The target is an Imm1 family immunity protein from Allokutzneria.

Target sequence: MIDVIFRDLSTSDGRQVGLQARTADDVEQVIDALAQPKSASGMVTHDGRELWEGKYPDHELVVVIDGELDLGALYYWDRDTPRARTLGPGGGPDFEDENVDFPPASWLPRAQIANALAEFIATGHRPTCVTWQAIPQTW

Starting binder: LNEKDVKYSVVFHRGRWFIIIRVREDKIWVFLKELSEGTSYSDAQAHGRRYHARWIAEQRRRQ

Backbone model:
């Protein structure tokens, strides 16, 4: 199971929305929610991963869906996997918010992002069904 | 120590917020903090920024 939290920026205070996903149908519901206008980036964690030092999460996945373009992008890191963004053909939007930065080359068809989230639910590791690019060393 | 070498994440996991500070590409977490139960999204982000800035300032004093 994964936990997803994002802000609904259609409200004046950016209401928090919390979702959980176990199944492919749940993933579609998460994707639909993130695709709504004014949905901010979704922060995602997997409940099946062991806690570092028995207390701390050891990973982060961030997802954005552009519902008008039917595109999505992912950012991922964990204890063993350096941070990366998805790699697409280019020409997508230049997205930035408080959680993530997705340049135009980050974006993939929305259905591929759904498949990647389903893989993440099943494995608890960085999805292999999409291509990843390293984030340049400015950090 | 350059500011660009220190990243932070604000992570929500099992109903709690966490601040994680990473230095460059090391796999070792330098600072981990669990926030109080019931902390809002906006408060957690503010804590993340505050802990990040404080950690950097402290490291600069040591140099």
């Amino acid at each position: 199971m994964i936990d997803v939290i994002f802000r609904d920026l259609s409200t004046s205070d950016g209401r928090q929305v919390g979702l959980q996903a176990r199944t492919a149908d749940d993933v579609e519901q998460v994707i639909d929610a993130l695709a709504q206008p004014k949905s901010a980036s979704g922060m995602v964690t997997h409940d099946g991963r062991e806690l570092w030092e028995g207390k701390y999460p050891d990973h982060e996945l961030v997802v954005v869906i552009d519902g008008e373009l039917d595109l999505g992008a992912l950012y991922y890191w964990d204890r063993d996997t350096p941070r990366a963004r998805t790699l697409g053909p280019g020409g997508g939007p230049d997205f930035e918010d408080e959680n993530v930065d997705f340049p135009p080359a980050s974006w993939l068809p929305r259905a591929q992002i759904a498949n990647a989230l389903a893989e993440f639910i099943a494995t608890g590791h960085r999805p292999t069904c999409v291509t990843w690019q390293a984030i340049p060393q400015t950090w | 120590l350059n500011e660009k070498d220190v990243k932070y994440s604000v992570v929500f996991h099992r109903g709690r917020w966490f601040i994680i500070i990473r230095v460059r590409e090391d796999k070792i977490w330098v600072f981990l903090k669990e926030l109080s139960e019931g902390t809002s999204y906006s408060d957690a982000q503010a804590h993340g920024r505050r802990y990040h800035a404080r950690w950097i300032a402290e490291q600069r004093r040591r140099q």

All structures and outcomes here are computed predictions, and none comes from an assay.

## Variant 1: L32A

The binder's Leu32, on the third strand, rests against the target's Tyr56. As a result of L32A, predicted affinity increases. Alanine keeps the contact, and the binder's Trp29 now reaches the same tyrosine, so a smaller side chain probably lets the surfaces settle closer. This becomes the working design.

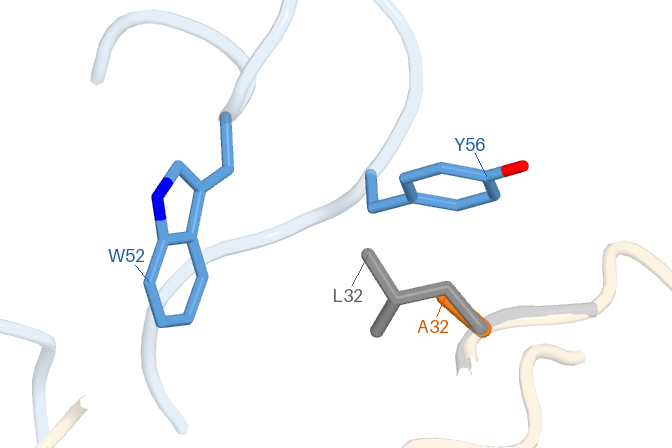
L32A beside the target's Trp52 and Tyr56, with the old side chain in gray, the new one in orange and target residues in blue. Throughout, dashed lines are the polar contacts of just the one model drawn; the description keeps to bonds found in a majority of the models.

## Variant 2: A32V

The binder's Ala32 sits against the target's Tyr56. So here's the deal with A32V: it is predicted to bind worse. Valine still meets Tyr56, but the binder's Trp29 loses that ring and its Arg22 loses the target's Trp77. Even a small branched side chain seems to hold the surfaces apart, and alanine stays.

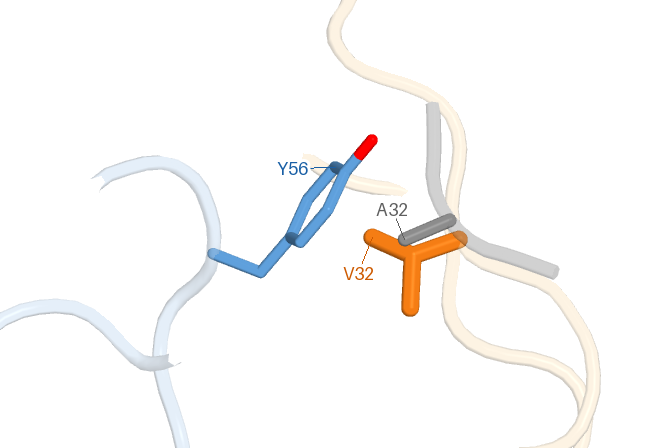
A32V with the target's Tyr56.

## Variant 3: K27D

The binder's loop residue Lys27 only grazes the target's Trp52, Arg79, Asp80 and Pro82. The binder bearing K27D is predicted to stick about as well as the working design. Asp27 forms a salt bridge with the target's Arg83 while the binder's Glu25 loses its own, so one pairing may simply replace another. The swap is not kept.

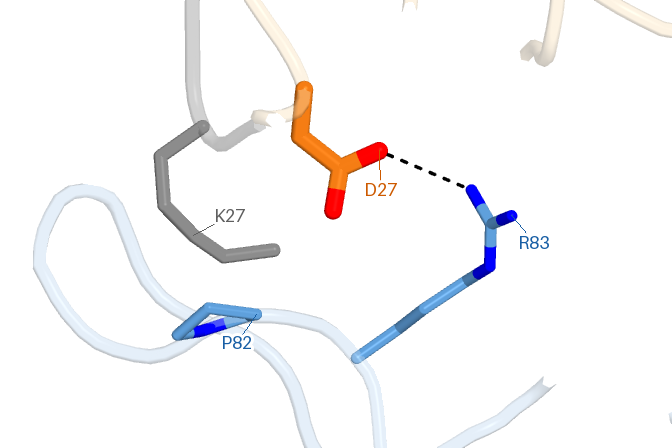
K27D near the target's Pro82 and Arg83, with the old binder laid onto the new pose.

## Variant 4: S9Q+V11L+R14Y

On the binder's first strand, Ser9 hydrogen-bonds to the target's Trp77, and Val11 lies against the target's Pro57 and Glu60. In the next loop, the binder's Arg14 hydrogen-bonds with the target's Asp3 and Asp47. As a result of these swaps, predicted affinity falls sharply. The variant cannot be placed reliably, so its contacts offer no explanation. Crowding along the strand and loss of the arginine are both plausible causes, and all three swaps are dropped.

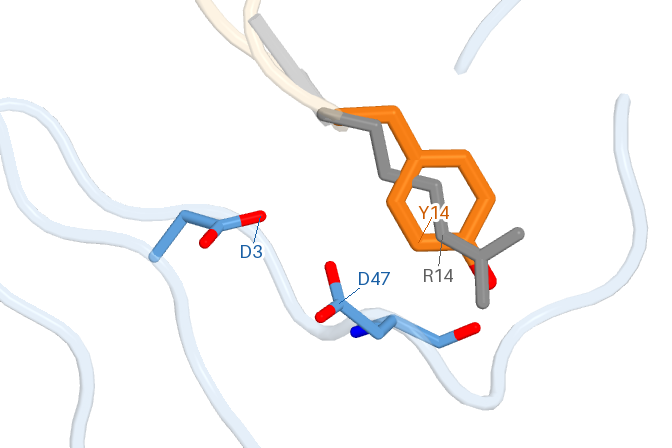
R14Y near the target's Asp3 and Asp47, with the variant laid onto the earlier design's pose.

## Variant 5: W29I

The binder's Trp29, in a loop, leans on the target's Trp52, Glu53 and Tyr56. Here's the deal with W29I: it is predicted to bind better. Ile29 touches the target's Trp52 and Asp58, the binder's Ala32 also reaches Trp52, and its Asp5 gains a hydrogen bond to the target's Gln137. A compact hydrophobic side chain probably fits among these aromatic rings more easily than a bulky indole. W29I joins the working design.

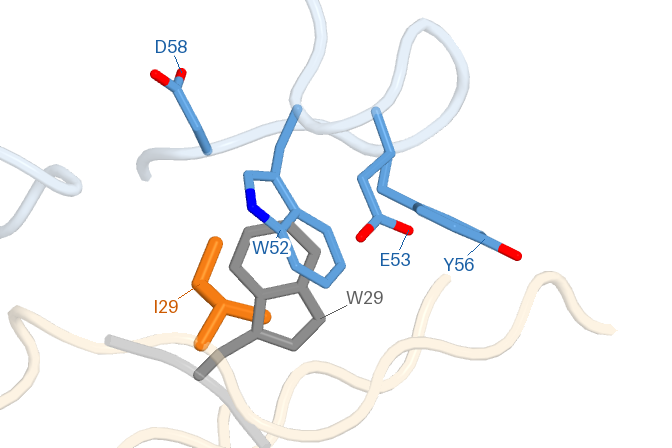
W29I among the target's Trp52, Glu53, Tyr56 and Asp58.

## Variant 6: V11I+H13Y+K27S

The binder's Val11 contacts the target's Pro57 and Glu60, its His13 hydrogen-bonds to the target's Thr45 and touches Pro57, and its Lys27 rests on the target's Pro82. The binder bearing these swaps is predicted to stick better than the working design.

Ile11 spans the target's Pro57 and Trp77. Tyr13 gives up the hydrogen bond but covers the target's Thr45, Leu51 and Pro57, while Ser27 only brushes the target's loop around Pro82. Wider nonpolar contact is a likely reason, though no single swap can take the credit. All three are carried forward.

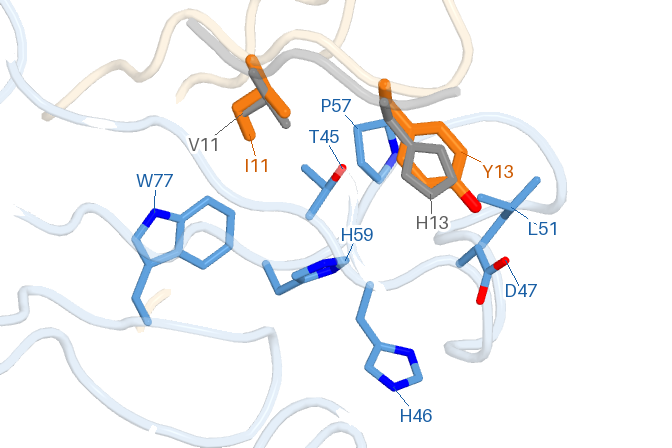
H13Y and V11I with the target's Thr45, Leu51, Pro57 and Trp77.

## Variant 7: I11V+A32L

The binder's Ile11 touches the target's Pro57 and Trp77, and its Ala32 touches the target's Trp52 and Tyr56. As a result of I11V+A32L, predicted affinity drops steeply, and no dependable pose emerges. Leucine was already less favorable than alanine at 32, which makes it a suspect, but the shorter side chain at 11 may contribute. The working design is unchanged.

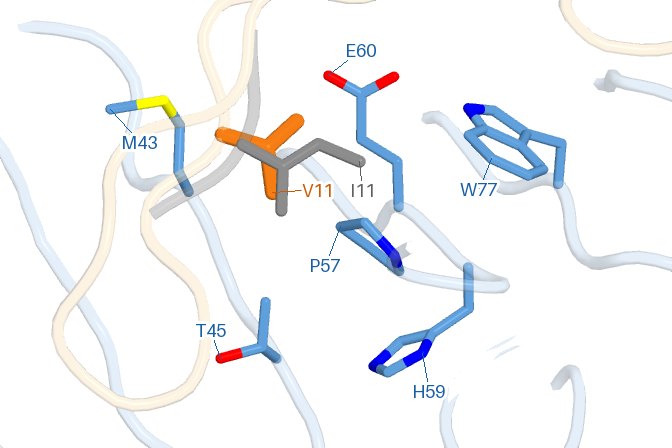
I11V with the target's Pro57, Glu60 and Trp77.

## Variant 8: I29W+A32L

The binder's Ile29 lies against the target's Trp52 and Trp77, and its Ala32 against the target's Trp52 and Tyr56. The deal with this variant is that it is predicted to bind far worse. Trp29 adds a contact with Tyr56, but Leu32 loses Trp52 and the pose shifts. The binder's Phe18 leaves Tyr56, and its Ser9 loses the hydrogen bond to Trp77. Restoring both large side chains probably overfills this patch, and neither is kept.

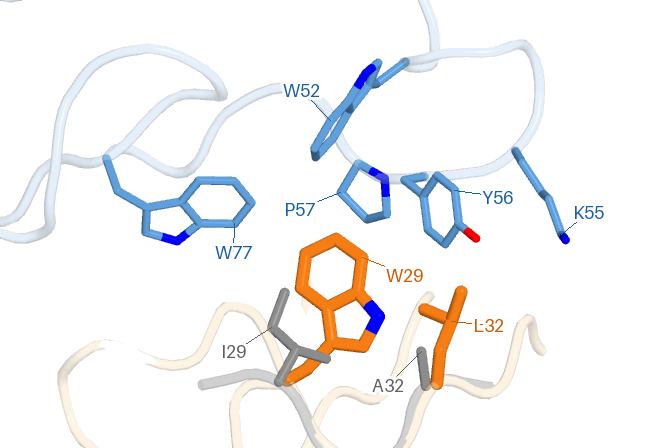
I29W and A32L near the target's Trp52, Tyr56 and Trp77, with the old binder laid onto the new pose.

## Variant 9: R14E+E34R

The binder's Arg14 hydrogen-bonds to the backbone of the target's Asp47, and its Glu34, on the third strand, skims the target's Tyr56. The binder bearing R14E+E34R is predicted to stick less well than the working design. Glu14 has no lasting contact, and Arg34 remains marginal. Losing the hydrogen bond and placing an acid near Asp47 could explain the decline, although the two swaps are not tested separately. Both are discarded.

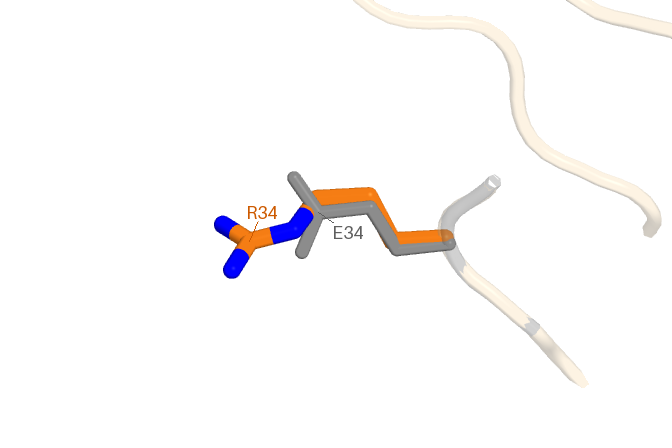
E34R, with no target residue close enough to be drawn.

## Variant 10: R24Y

The binder's loop residue Arg24 has no persistent partner on the target. With R24Y, predicted affinity holds about level. Tyr24 only brushes the target's Gln137, apparently too lightly to matter. The working design keeps arginine.

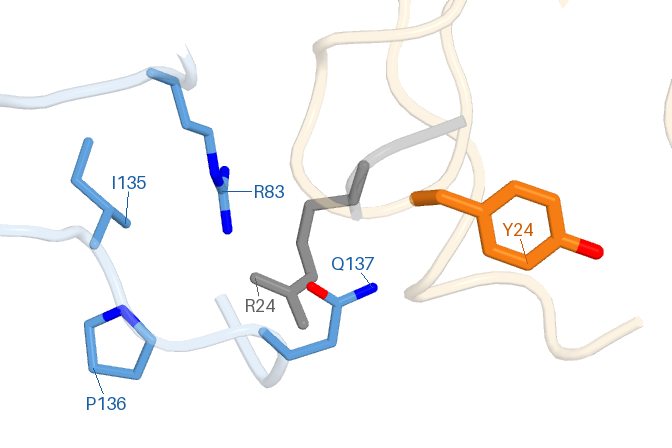
R24Y near the target's Arg83, Ile135, Pro136 and Gln137.

## Variant 11: Y13F

The binder's Tyr13 covers the target's Thr45, Leu51 and Pro57. So here's the deal with Y13F: it is predicted to bind about the same. Phenylalanine touches the same residues, suggesting that the ring does the work and the hydroxyl adds little. Tyrosine stays.

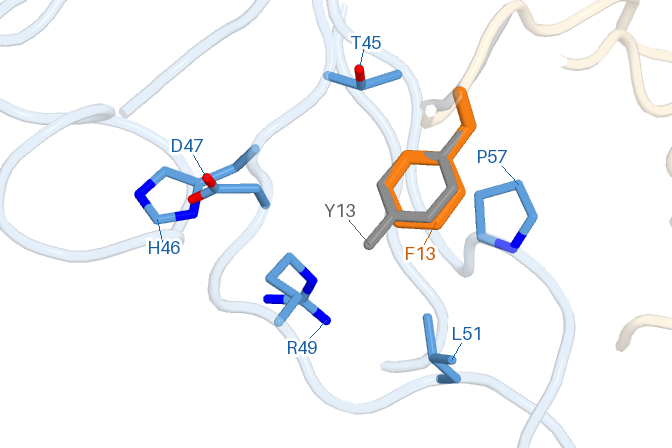
Y13F with the target's Thr45, Leu51 and Pro57.

## Variant 12: F12Y+A32L+S42N

The binder's Phe12 rests on the target's Ile5, its Ala32 meets the target's Trp52 and Tyr56, and its helix residue Ser42 grazes the target's Arg7. The binder bearing these swaps is predicted to stick far worse than the working design.

Tyr12 keeps Ile5 and adds a backbone hydrogen bond to the target's Thr45, while Asn42 hydrogen-bonds to the target's Arg7 and Asp13. However, Leu32 again loses Trp52, and the binder's Ser9 loses its bond to the target's Trp77. The new bonds seem unable to offset a poorer fit, possibly caused by leucine. None of the swaps is kept.

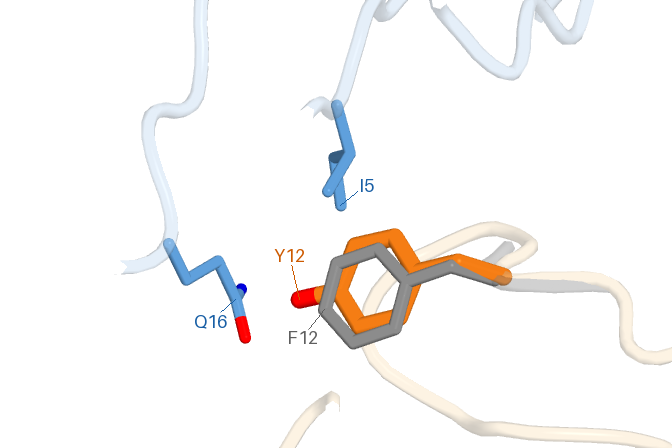
F12Y beside the target's Ile5 and Gln16.

## Variant 13: D5G+Y13L+S27A

The binder's loop residue Asp5 hydrogen-bonds to the target's Gln137, its Tyr13 covers the target's Thr45, Leu51 and Pro57, and its Ser27 lightly touches the target's loop around Pro82. As a result of these swaps, predicted affinity decreases greatly. The pose shifts, Gly5 lacks the hydrogen bond, Leu13 no longer reaches Leu51, and Ala27 makes only faint contact. The missing ring, the lost bond or glycine's flexibility could each contribute. The working design stands.

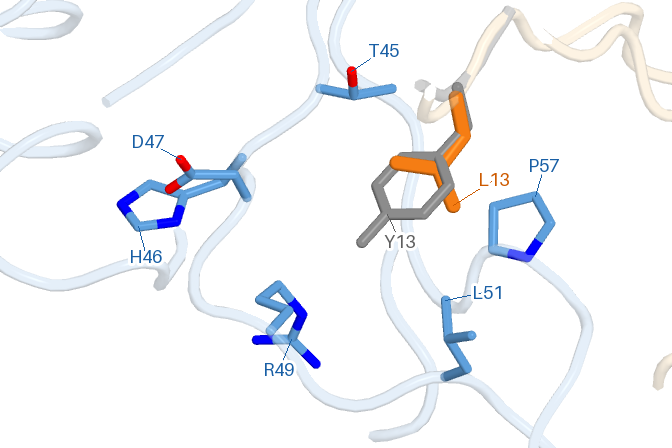
Y13L with the target's Thr45, Leu51 and Pro57.

## Variant 14: F12L+I29M

The binder's Phe12 contacts the target's Ile5, and its Ile29 contacts the target's Trp52 and Trp77. Here's the deal with F12L+I29M: it is predicted to bind much worse. Leu12 retains Ile5, but Met29 loses Trp52 and only skims Trp77. The pose moves, separating the binder's Trp17 from the target's Met43. Flexible methionine may seat less firmly than isoleucine, though the swap at 12 could also be responsible. Both are dropped.

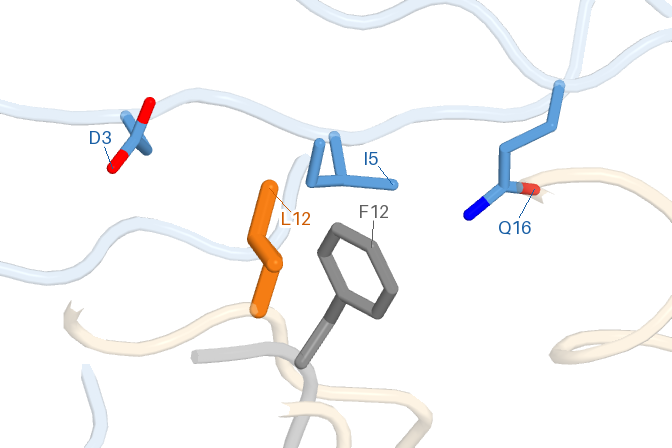
F12L near the target's Asp3, Ile5 and Gln16.

## Variant 15: D26N+I28K

In the binder's loop, Asp26 grazes the target's Arg79, and Ile28 has no regular target contact. The binder bearing D26N+I28K is predicted to stick better than the working design.

Asn26 remains peripheral and Lys28 finds no steady partner, so their own contacts do not explain the gain. Nearby, the binder's Arg22 forms a salt bridge with the target's Glu60, its Arg24 hydrogen-bonds to the backbone of the target's Gln137, and its Ile29 reaches the target's Asp58. The swaps may reshape the loop, or their more positive net charge may suit this acidic target. Both are carried forward.

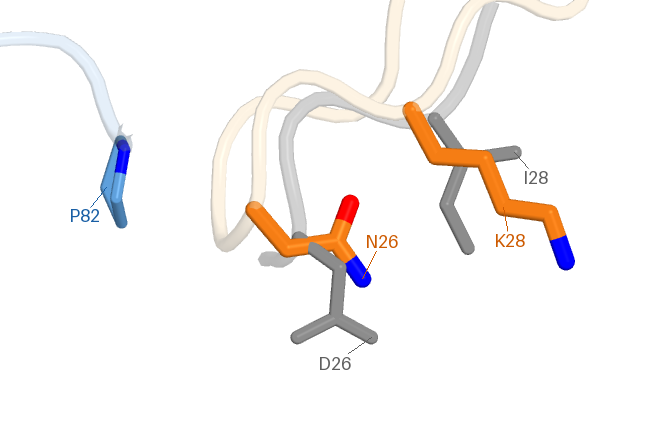
D26N and I28K with the target's Pro82.

## Variant 16: R24G+I29W+A32L

The binder's Arg24 now hydrogen-bonds with the target's Arg83, Gln137 and Trp139. Its Ile29 touches the target's Trp52, Asp58 and Trp77, and its Ala32 touches the target's Trp52 and Tyr56. As a result of these swaps, predicted affinity falls a long way.

Gly24 loses the hydrogen bonds, Trp29 gives up Asp58 and Trp77 for Tyr56, and Leu32 loses Trp52. The same pair at 29 and 32 was costly in variant 8, so crowding is again likely, and the cost of glycine is uncertain. The swaps are not kept.

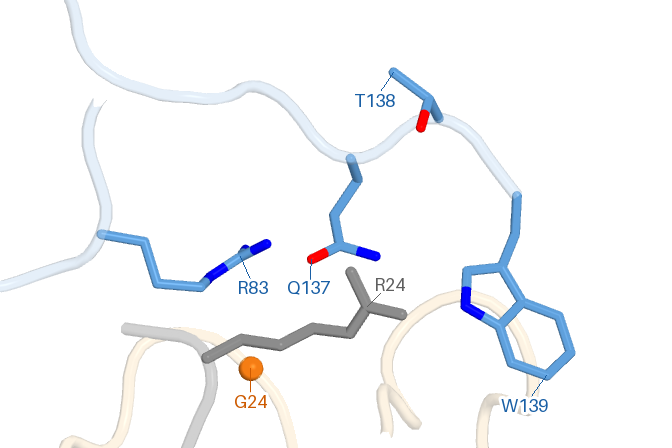
R24G near the target's Arg83, Gln137, Thr138 and Trp139.

## What the predictions favor

The best design is variant 15, which carries V11I+H13Y+D26N+K27S+I28K+W29I+A32L reversed at the last position, that is, with alanine at 32 in place of the starting leucine. It is predicted to bind far better than the starting binder, with a confidently modelled interface.

Final binder: LNEKDVKYSVIFYRGRWFIIIRVRENSKIVFAKELSEGTSYSDAQAHGRRYHARWIAEQRRRQ

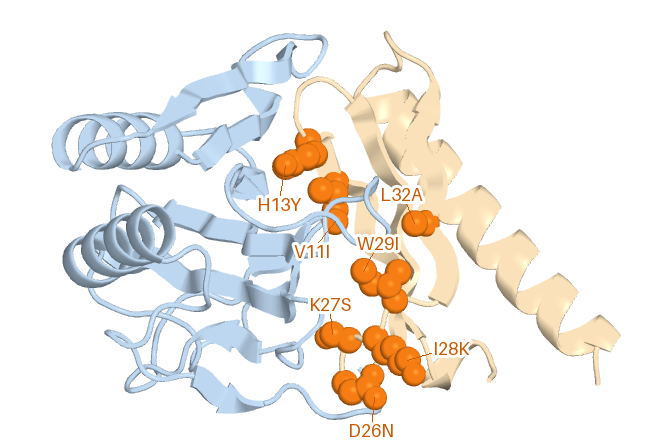
The final complex, with the target in pale blue, the binder in pale orange and side chains that differ from the start as orange spheres.

The clearest preference is for compact hydrophobic side chains at the target's aromatic patch of Trp52, Tyr56 and Trp77: alanine at binder position 32 and isoleucine at 29, each supported by a single swap. Along the first strand, the predictions favor an aromatic ring at 13, either tyrosine or phenylalanine, over the target's Thr45, Leu51 and Pro57. Isoleucine at 11 also meets Pro57, though its benefit is never isolated.

Other modelled nonpolar contacts pair the binder's Phe12 with the target's Ile5, Trp17 with Met43, Phe18 with Tyr56 and Pro57, and Ile20 with Trp77. Among polar contacts, the binder's Ser9 and Arg22 engage the target's Glu60, its Arg24 and Ser27 bond to target backbone, and its Tyr41 bonds to the target's Glu98 and Asn99. Asparagine at 26 and lysine at 28 are favored as a pair, probably indirectly.

The predictions argue against valine or leucine at 32 and tryptophan at 29. Replacing the binder's Phe12 or Arg14 also looks risky, though those swaps only appear alongside others. Above all, they disfavor giving up a close fit at the aromatic patch for extra hydrogen bonds elsewhere.